The binder covers a surface on peptidyl-prolyl cis-trans isomerase-like 3 from Rattus norvegicus, a member of the cyclophilin family. That surface mixes greasy and aromatic side chains on strands with polar, asparagine-rich loops and several positively charged residues. Every structure and binding effect described here was computed; none was measured in a laboratory.

Target sequence: SVTLHTDVGDIKIEVFCERTPKTCENFLALCASNYYNGCVFHRNIKGFMVQTGDPTGTGRGGSSIWGKKFEDEYSEYLKHNVRGVVSMANNGPNTNGSQFFITYGKQPHLDMKYTVFGKVIDGLETLDELEKLPVNEKTYRPLNDVHIKDITIHANPFAQ

Starting binder sequence: SEEEAYAPDLNMNARTALWLMEKGEEEKARDFARSEYPAFRKAFPGVKMSAEEFFQELLRRARQ

The predicted pose of the binder on its target:
């Protein structure tokens, strides 16, 4: 698991390494390399999801730990079925990079289109604080930037 | 293909627009698409598409 230390509190995420090994390897490696340090939550849509993981802050950047897009890892056991599901953003099949999002509720229309690789296991009150922040009415970017300050890695089965 | 390497939000833009439409927020969905249109044009300068056509394309993409 990892803990995102954000400007509005901590979010602890369990990652599903056995069912999504490549996605989790990427995510944990990016955490360990401080790739996400300072990233903003660039899109925040109440009732839908919050998105982050682009070091450019624009929503159009980010790269995997391998420097290239990588394949989706869908599972019938891993769905966007509750608040706090953590999933990779993409630009079509097999285009995963670094951006990820956290759902604010059930979003079944995303199932088998985005790789679910984790869930929030602590810090749901931080998600509540994020969800209510004021955003630009057109872009859904928070009016005041909210950052992932840094990340604590509690366990990494891919580390040596 | 290669032009899409630096536009990882396109599918999420489509899903966002559709989500807003399903909440009855058509004006907000259109406003969102129009706010993303300049970046789309910059990423794909050869595509001849108006902002309104881009909005409709996002919806079509999301409904597939």
């Amino acid at each position: 698991s990892v803990t995102l230390h954000t400007d509005v509190g901590d979010i602890k995420i369990e990652v599903f390494c056995e069912r999504t090994p490549k996605t989790c390897e990427n995510f944990l490696a990016l955490c360990a390399s401080n790739y996400y340090n300072g990233c903003v939550f660039h899109r925040n849509i109440k009732g839908f999801m919050v998105q982050t993981g682009d070091p450019t802050g624009t929503g159009r950047g980010g790269s995997s730990i391998w420097g290239k897009k990588f394949e989706d890892e869908y599972s019938e056991y891993l769905k966007h079925n509750v608040r706090g599901v953590v999933s990779m953003a993409n630009n079509g099949p097999n285009t995963n990079g670094s951006q990820f999002f956290i759902t604010y509720g059930k979003q079944p229309h995303l199932d088998m289109k985005y790789t679910v690789f984790g869930k929030v296991i602590d810090g749901l009150e931080t998600l509540d604080e994020l969800e209510k922040l004021p955003v630009n009415e057109k872009t859904y970017r928070p009016l005041n930037d909210v950052h992932i300050k840094d990340i604590t890695i509690h366990a990494n089965p891919f580390a040596q | 293909s290669e032009e899409e390497a630096y536009a990882p939000d396109l599918n999420m833009n489509a899903r966002t627009a559709l989500w807003l439409m399903e909440k009855g927020e058509e004006e907000k969905a259109r406003d969102f698409a129009r706010s993303e249109y300049p970046a789309f044009r910059k990423a794909f300068p050869g595509v001849k598409m108006s902002a309104e056509e881009f909005f409709q394309e996002l919806l079509r993409r999301a409904r597939q």

On the target, the strands offered Arg43, Ile45, Phe48, Met49, Gln51 and Phe101. Around them lay loops carrying Arg60, Asn90, Asn91, Lys113 and Lys138, with Leu110 on a nearby helix. The binder, a small helical protein, met this surface mainly with its second helix, where Met12, Thr16 and Trp19 touched the strands. Its third helix added Phe32 and Glu36, both near Arg43 of the target.

## Design 1: Ala7→Gly

A change was made to the binder: Ala7→Gly. The predicted outcome for binding was an improvement, and the substitution was carried forward. Residue 7 sat in the loop between the first two helices, where the backbone of Ala7 had hydrogen-bonded to the target's Asn91. Gly7 kept only light contact with Asn91 and Arg60, while the neighboring Pro8 now rested against Asn90 and Gln99. Glycine's small size may have let the loop settle differently, though this is only an inference.

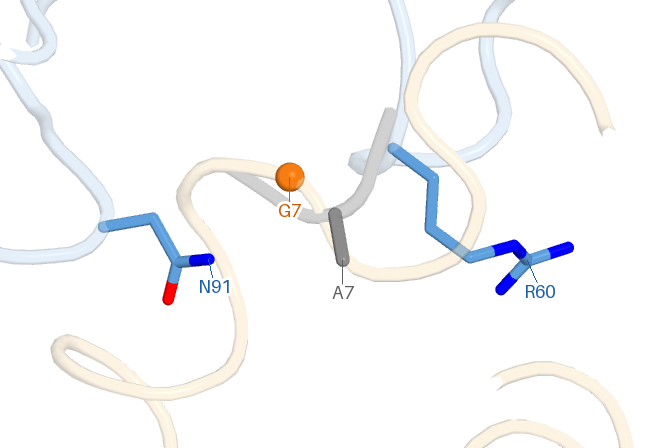
Close-up of Ala7→Gly, with the old side chain in gray, the new one in orange, and the target's Arg60 and Asn91 in blue. Dashes in these pictures mark polar contacts in a single prediction; the description keeps to bonds found in a majority of the models.

## Design 2: Trp19→Tyr

Annotation for the binder: Trp19→Tyr was predicted to make it bind the target worse, so the running best stayed as it was. Trp19, on the second helix, had lain against the target's Ile45, Gly47 and Phe48. Tyr19 kept its contact with Phe48 and formed a hydrogen bond to the backbone of Gly47, but it no longer touched Ile45. The smaller aromatic ring probably covered less of this greasy patch, and the new hydrogen bond did not make up for it.

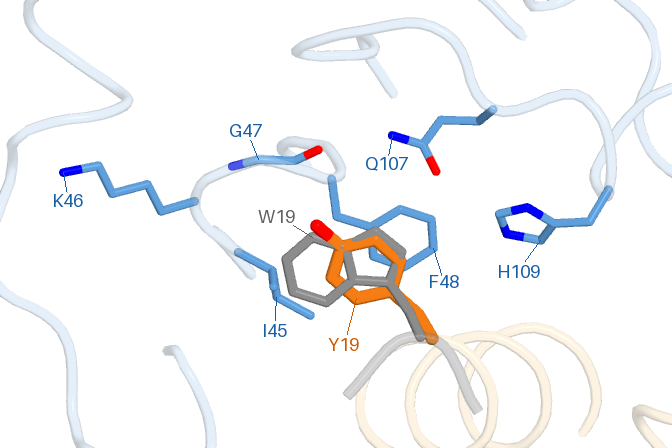
Close-up of Trp19→Tyr, with the target's Ile45, Lys46, Gly47, Phe48, Gln107 and His109.

## Design 3: Asp9→Gln

Binding to the target was assessed for the Asp9→Gln variant; it was predicted to bind about as strongly as the running best, which was kept. Asp9, near the start of the second helix, had formed a salt bridge with the target's Arg43 and a hydrogen bond to Gln51, and had touched Gly59. Gln9 lost both polar links and lay against Gly59 and Arg60 instead. The modelled contacts changed more than the prediction did, which suggests that those links had added little in this background.

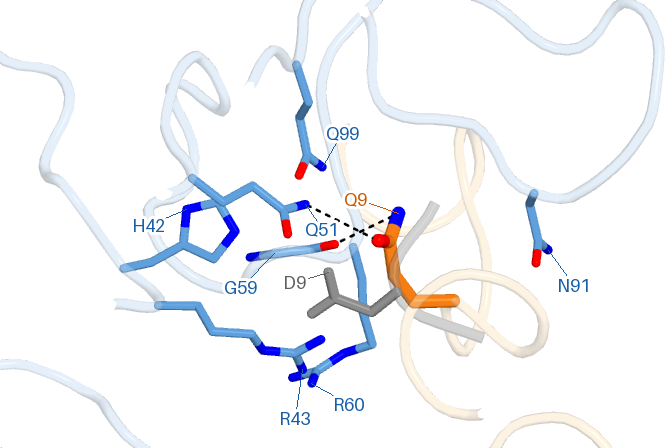
Close-up of Asp9→Gln, with the target's His42, Arg43, Gln51, Gly59, Arg60, Asn91 and Gln99.

## Design 4: Arg15→Glu

If the binder was given Arg15→Glu, it was predicted to bind the target far better, and the substitution was carried forward. Arg15, midway along the second helix, had touched Leu110 and Tyr114 of the target while sitting close to Lys113, another positive charge. Glu15 kept the contacts with Leu110 and Tyr114, and added a salt bridge with Lys113 and a hydrogen bond to Tyr114. Replacing a repulsion with an attraction is the likely reason.

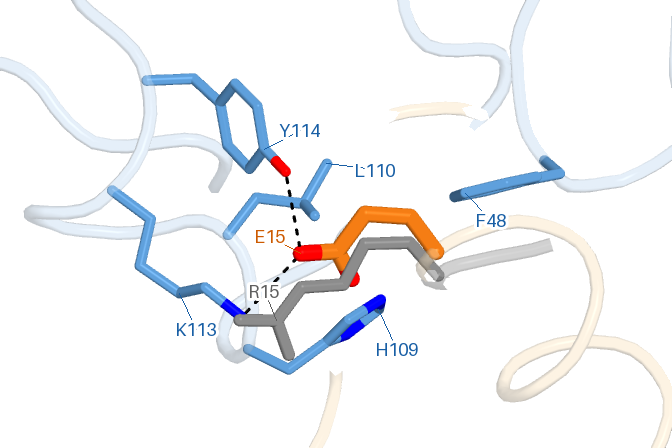
Close-up of Arg15→Glu, with the target's Phe48, His109, Leu110, Lys113 and Tyr114.

## Design 5: Glu3→Tyr, Asp31→Leu and Phe32→Arg

Three changes were made to the binder together: Glu3→Tyr, Asp31→Leu and Phe32→Arg. The predicted outcome for binding was a large decline, and all three were dropped. In the running best, Phe32 on the third helix lay against the target's Arg43 and Tyr140, whereas Glu3 and Asp31 made only slight contact, with Asn91 and Lys138. The model could not place this variant reliably, so its new contacts are unknown. An arginine facing Arg43 may have been unfavorable, but the trio cannot be separated.

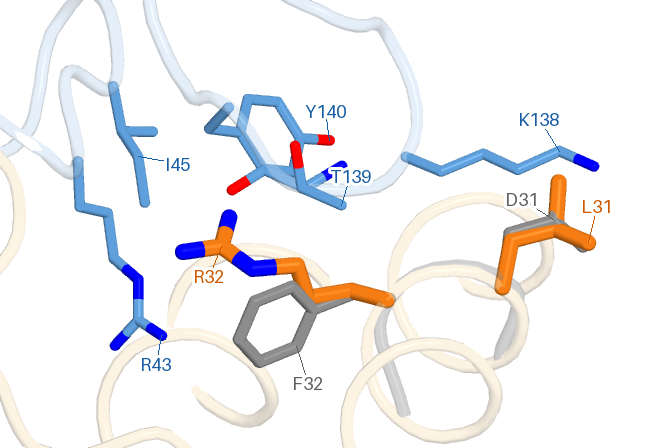
Close-up of Phe32→Arg and Asp31→Leu, with the variant laid onto the earlier design's pose, and the target's Arg43, Ile45, Lys138, Thr139 and Tyr140.

## Design 6: Asp9→Ala, Glu15→Asp and Trp19→Phe

Annotation for the binder: Asp9→Ala, Glu15→Asp and Trp19→Phe together were predicted to make it bind the target far worse, so the running best stayed. By now Asp9 was modelled in a salt bridge with the target's Arg60, and Ala9 could only touch that residue. Asp15 kept every listed contact of Glu15, and Phe19 kept those of Trp19. The lost charge pairing may have contributed, but the contacts do not account for so large a drop, nor show which substitution mattered most.

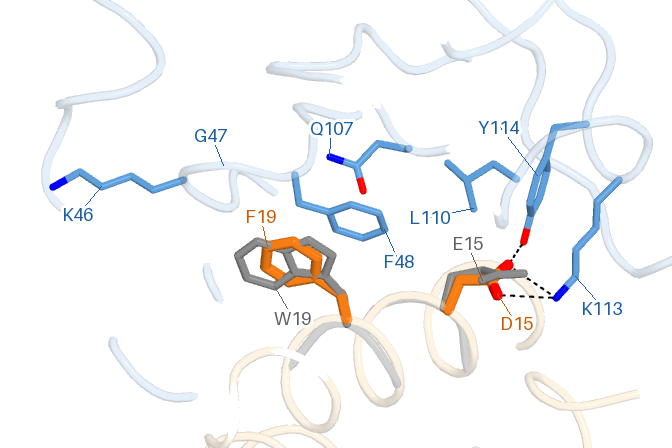
Close-up of Glu15→Asp and Trp19→Phe, with the target's Lys46, Gly47, Phe48, Gln107, Leu110, Lys113 and Tyr114.

## Design 7: Asp9→Ala, Met12→Leu and Glu36→Ala

Binding to the target was assessed for the variant with Asp9→Ala, Met12→Leu and Glu36→Ala; it was predicted to bind far less strongly than the running best, which was retained. Ala9 lost the salt bridge with the target's Arg60, and Ala36, on the third helix, lost the one with Arg43. Leu12 gave up contact with Met49 but still touched Gln51, Ala89, Phe101 and Tyr114. Losing two polar partners for the target's arginines is a plausible cause, although the share of each substitution is unknown.

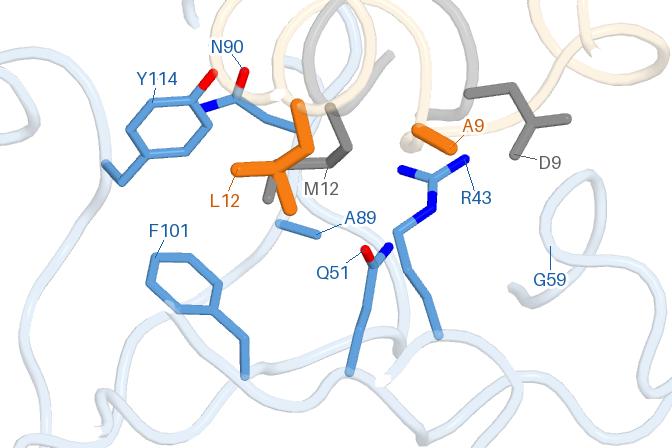
Close-up of Met12→Leu and Asp9→Ala, with the target's Arg43, Gln51, Gly59, Ala89, Asn90, Phe101 and Tyr114.

## Design 8: Leu20→Met, Asp31→Glu and Phe32→Trp

If the binder was given Leu20→Met, Asp31→Glu and Phe32→Trp, it was predicted to bind the target far worse; none was kept. Met20 still lay against the target's Tyr140, and Glu31 still only grazed Lys138. Trp32 even widened the contact of Phe32, reaching Lys138 and Thr139 as well as Arg43 and Tyr140. The listed contacts therefore do not explain the drop. The bulkier tryptophan may have fitted poorly, but that remains a guess within a group of three.

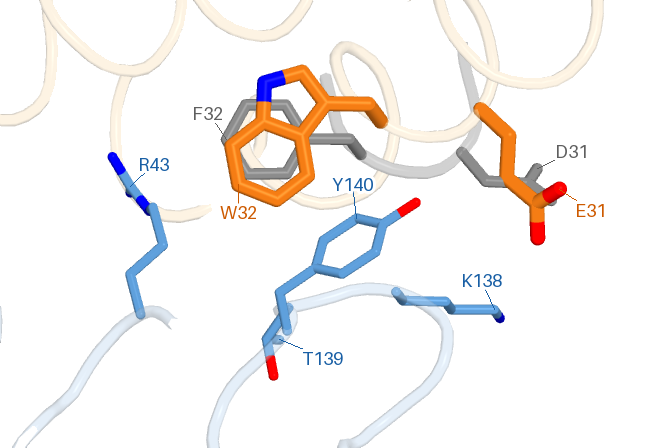
Close-up of Phe32→Trp and Asp31→Glu, with the target's Arg43, Lys138, Thr139 and Tyr140.

## Design 9: Asp9→Gln, Asn11→Gln and Glu36→Gln

Three changes were made to the binder together: Asp9→Gln, Asn11→Gln and Glu36→Gln. The predicted outcome for binding was an improvement, and all three were carried forward. Gln9 exchanged a salt bridge with the target's Arg60 for hydrogen bonds to Arg60 and the backbone of Thr58. Gln11 stayed against Asn90 and Asn91 and added contact with Tyr114, while Gln36 replaced a salt bridge to Arg43 with a hydrogen bond. Neutral glutamines may suit these polar spots, but the credit belongs to the group.

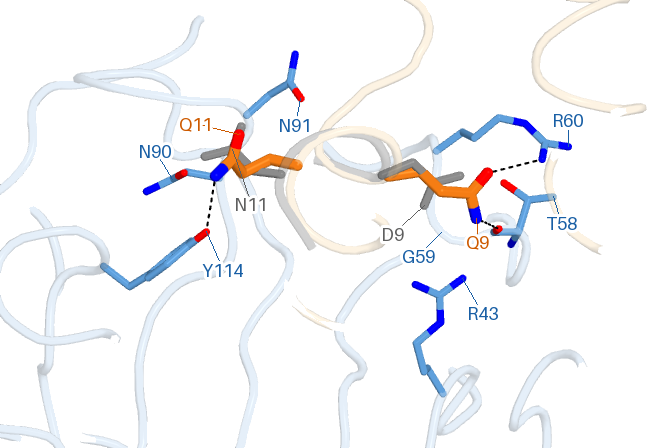
Close-up of Asn11→Gln and Asp9→Gln, with the target's Arg43, Thr58, Gly59, Arg60, Asn90, Asn91 and Tyr114.

## Design 10: Glu15→Phe

Annotation for the binder: Glu15→Phe was predicted to make it bind the target worse, and the running best stood. Phe15 spread over His109, Leu110, Lys113 and Tyr114 of the target, more residues than Glu15 had touched. It could not, however, keep the salt bridge with Lys113 or the hydrogen bond to Tyr114. Here the charge seems to have been worth more than the extra greasy contact.

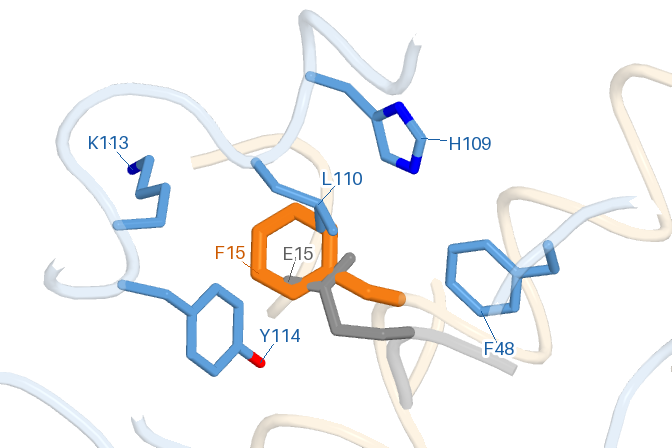
Close-up of Glu15→Phe, with the target's Phe48, His109, Leu110, Lys113 and Tyr114.

## Design 11: Glu4→Gln

Binding to the target was assessed for the Glu4→Gln variant; it was predicted to bind about as strongly as the running best, which was kept. Glu4, on the first helix, had only brushed the target's Lys69, and Gln4 did the same. With so little contact, removing the charge probably had little to act on.

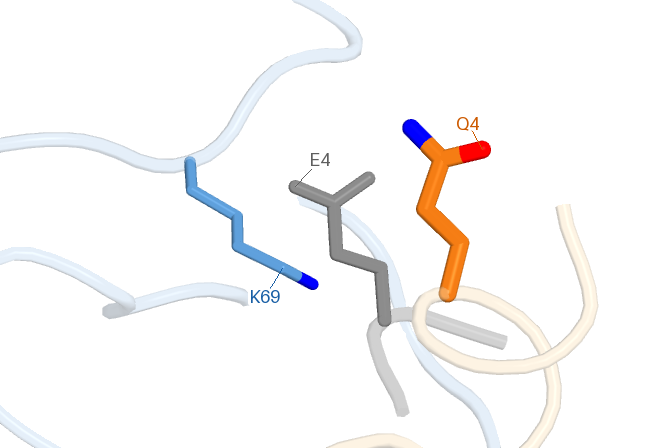
Close-up of Glu4→Gln, with the target's Lys69.

## Design 12: Glu15→Lys

If the binder was given Glu15→Lys, it was predicted to bind the target worse, and the substitution was dropped. Lys15 still touched Leu110 and Tyr114 of the target, but the salt bridge with Lys113 gave way to two positive charges near each other. That repulsion probably explains the result, much as with the original Arg15.

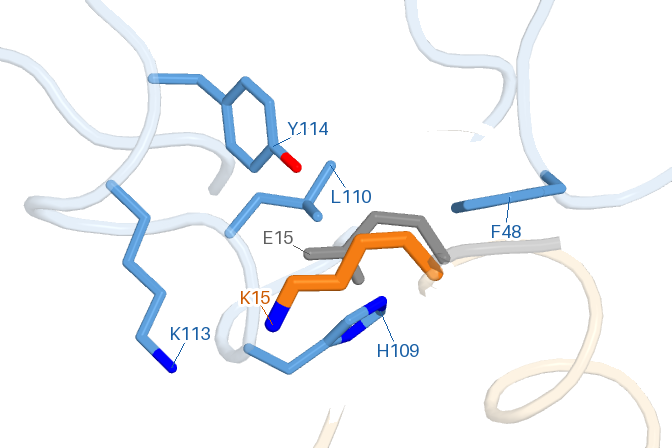
Close-up of Glu15→Lys, with the target's Phe48, His109, Leu110, Lys113 and Tyr114.

## Design 13: Glu3→Gln

A change was made to the binder: Glu3→Gln. The predicted outcome for binding was almost no change, and the running best was kept. Glu3, on the first helix, had hydrogen-bonded to the target's Asn91; Gln3 held no lasting contact. That hydrogen bond therefore appears to have contributed little.

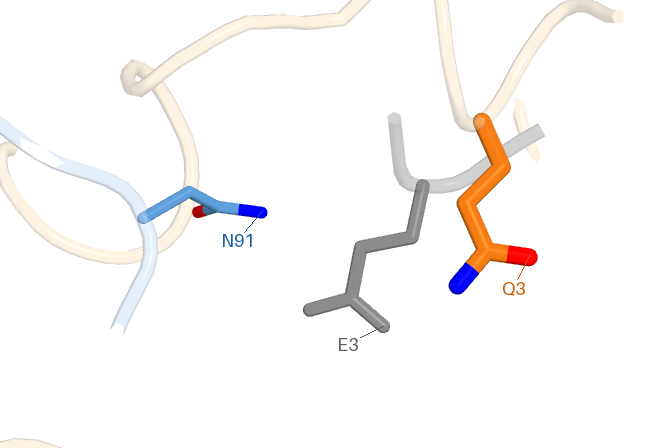
Close-up of Glu3→Gln, with the target's Asn91.

## Design 14: Glu4→Ala

Annotation for the binder: Glu4→Ala was predicted to make it bind the target about equally well, so the running best remained. Ala4 met the target's Lys69 as faintly as Glu4 had. Even cutting the side chain back to a methyl group made little difference, which suggests that it had been doing little there.

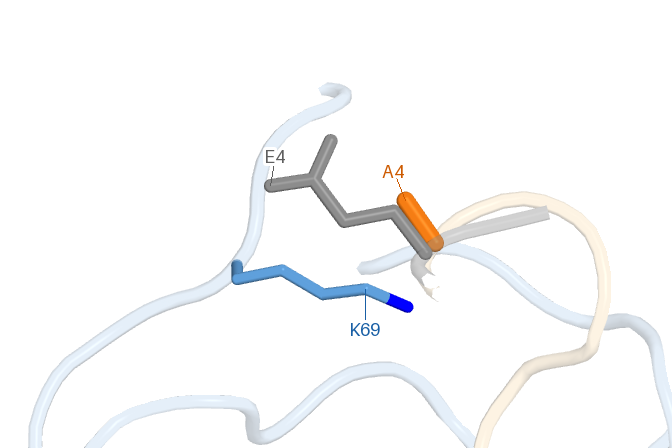
Close-up of Glu4→Ala, with the target's Lys69.

## Design 15: Glu4→Asp

Binding to the target was assessed for the Glu4→Asp variant; it was predicted to bind about as strongly as the running best, which was kept. Unlike Glu4, Asp4 lay firmly against the target's Lys69 and formed a salt bridge with it. The contacts alone would have suggested a gain, and they do not explain why none was predicted.

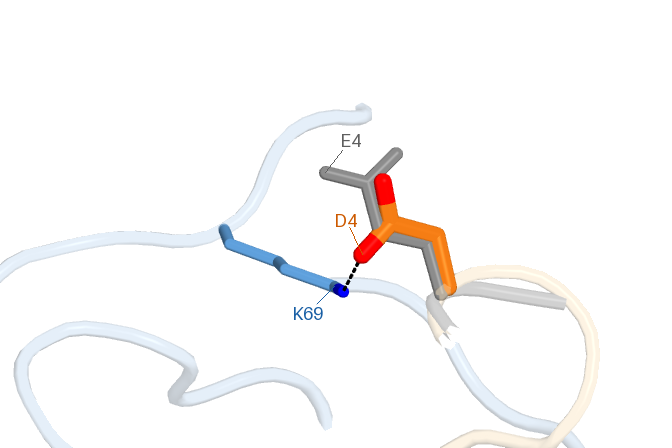
Close-up of Glu4→Asp, with the target's Lys69.

## Design 16: Gln11→Met, Glu15→Lys and Arg61→Asn

If the binder was given Gln11→Met, Glu15→Lys and Arg61→Asn, it was predicted to bind the target far worse, and none was kept. Met11 lost the hydrogen bonds to Asn91 and Tyr114 of the target, Lys15 lost the salt bridge with Lys113, and Asn61, on the fourth helix, lost the hydrogen bond to Asn91. Lys15 alone had already been predicted to weaken binding. Lost polar contacts may have deepened the decline, but the other two substitutions cannot be judged separately.

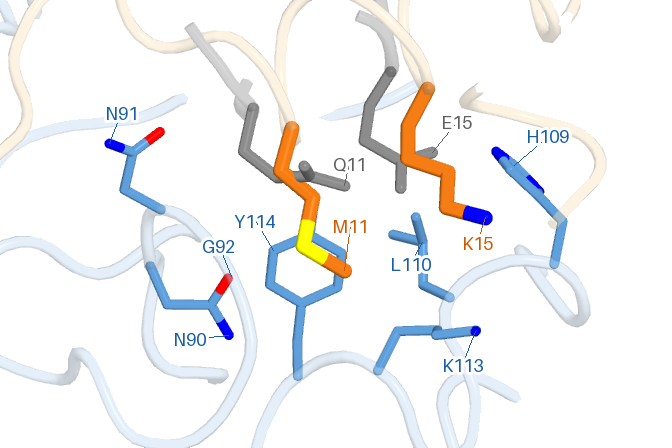
Close-up of Gln11→Met and Glu15→Lys, with the target's Asn90, Asn91, Gly92, His109, Leu110, Lys113 and Tyr114.

## The best design

The overall best was Design 9, which carried Ala7→Gly, Asp9→Gln, Asn11→Gln, Arg15→Glu and Glu36→Gln. It was predicted to bind far better than the starting binder.

Final binder sequence: SEEEAYGPQLQMNAETALWLMEKGEEEKARDFARSQYPAFRKAFPGVKMSAEEFFQELLRRARQ

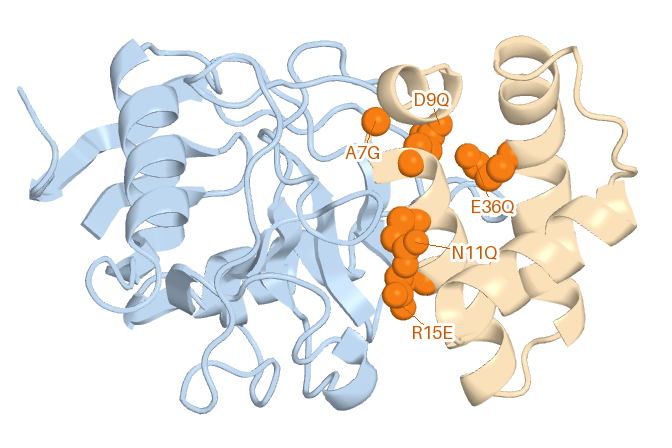
The whole final complex, with the target in pale blue, the binder in pale orange, and the side chains that differ from the start shown as orange spheres.

## What this target wants from a binder

The clearest lesson concerned position 15, beside the target's Lys113. The predictions favored glutamate there; arginine, lysine and phenylalanine all fared worse. Aspartate was tried only within a group, so it remains unsettled.

Position 19 needed a broad aromatic side chain against Ile45, Gly47 and Phe48. Tryptophan was favored over tyrosine, while phenylalanine was never tested alone. At position 7, glycine was favored over alanine, for reasons the contacts leave unclear.

Positions 9, 11 and 36 faced arginines, asparagines and Tyr114, and glutamine at all three was favored as a set. At position 9 alone, in an earlier background, it had made little difference. Alanine at 9 or 36 and methionine at 11 appeared only in groups predicted to do far worse, so avoiding them is sensible but unproven. The same caution covers replacing Phe32, which lay against Arg43 and Tyr140: both arginine and tryptophan there came in poor groups.

Positions 3 and 4 tolerated the single substitutions tried, so they offer freedom more than gain. Above all, the predictions favored matching charge and polarity to the target's residues before adding bulk.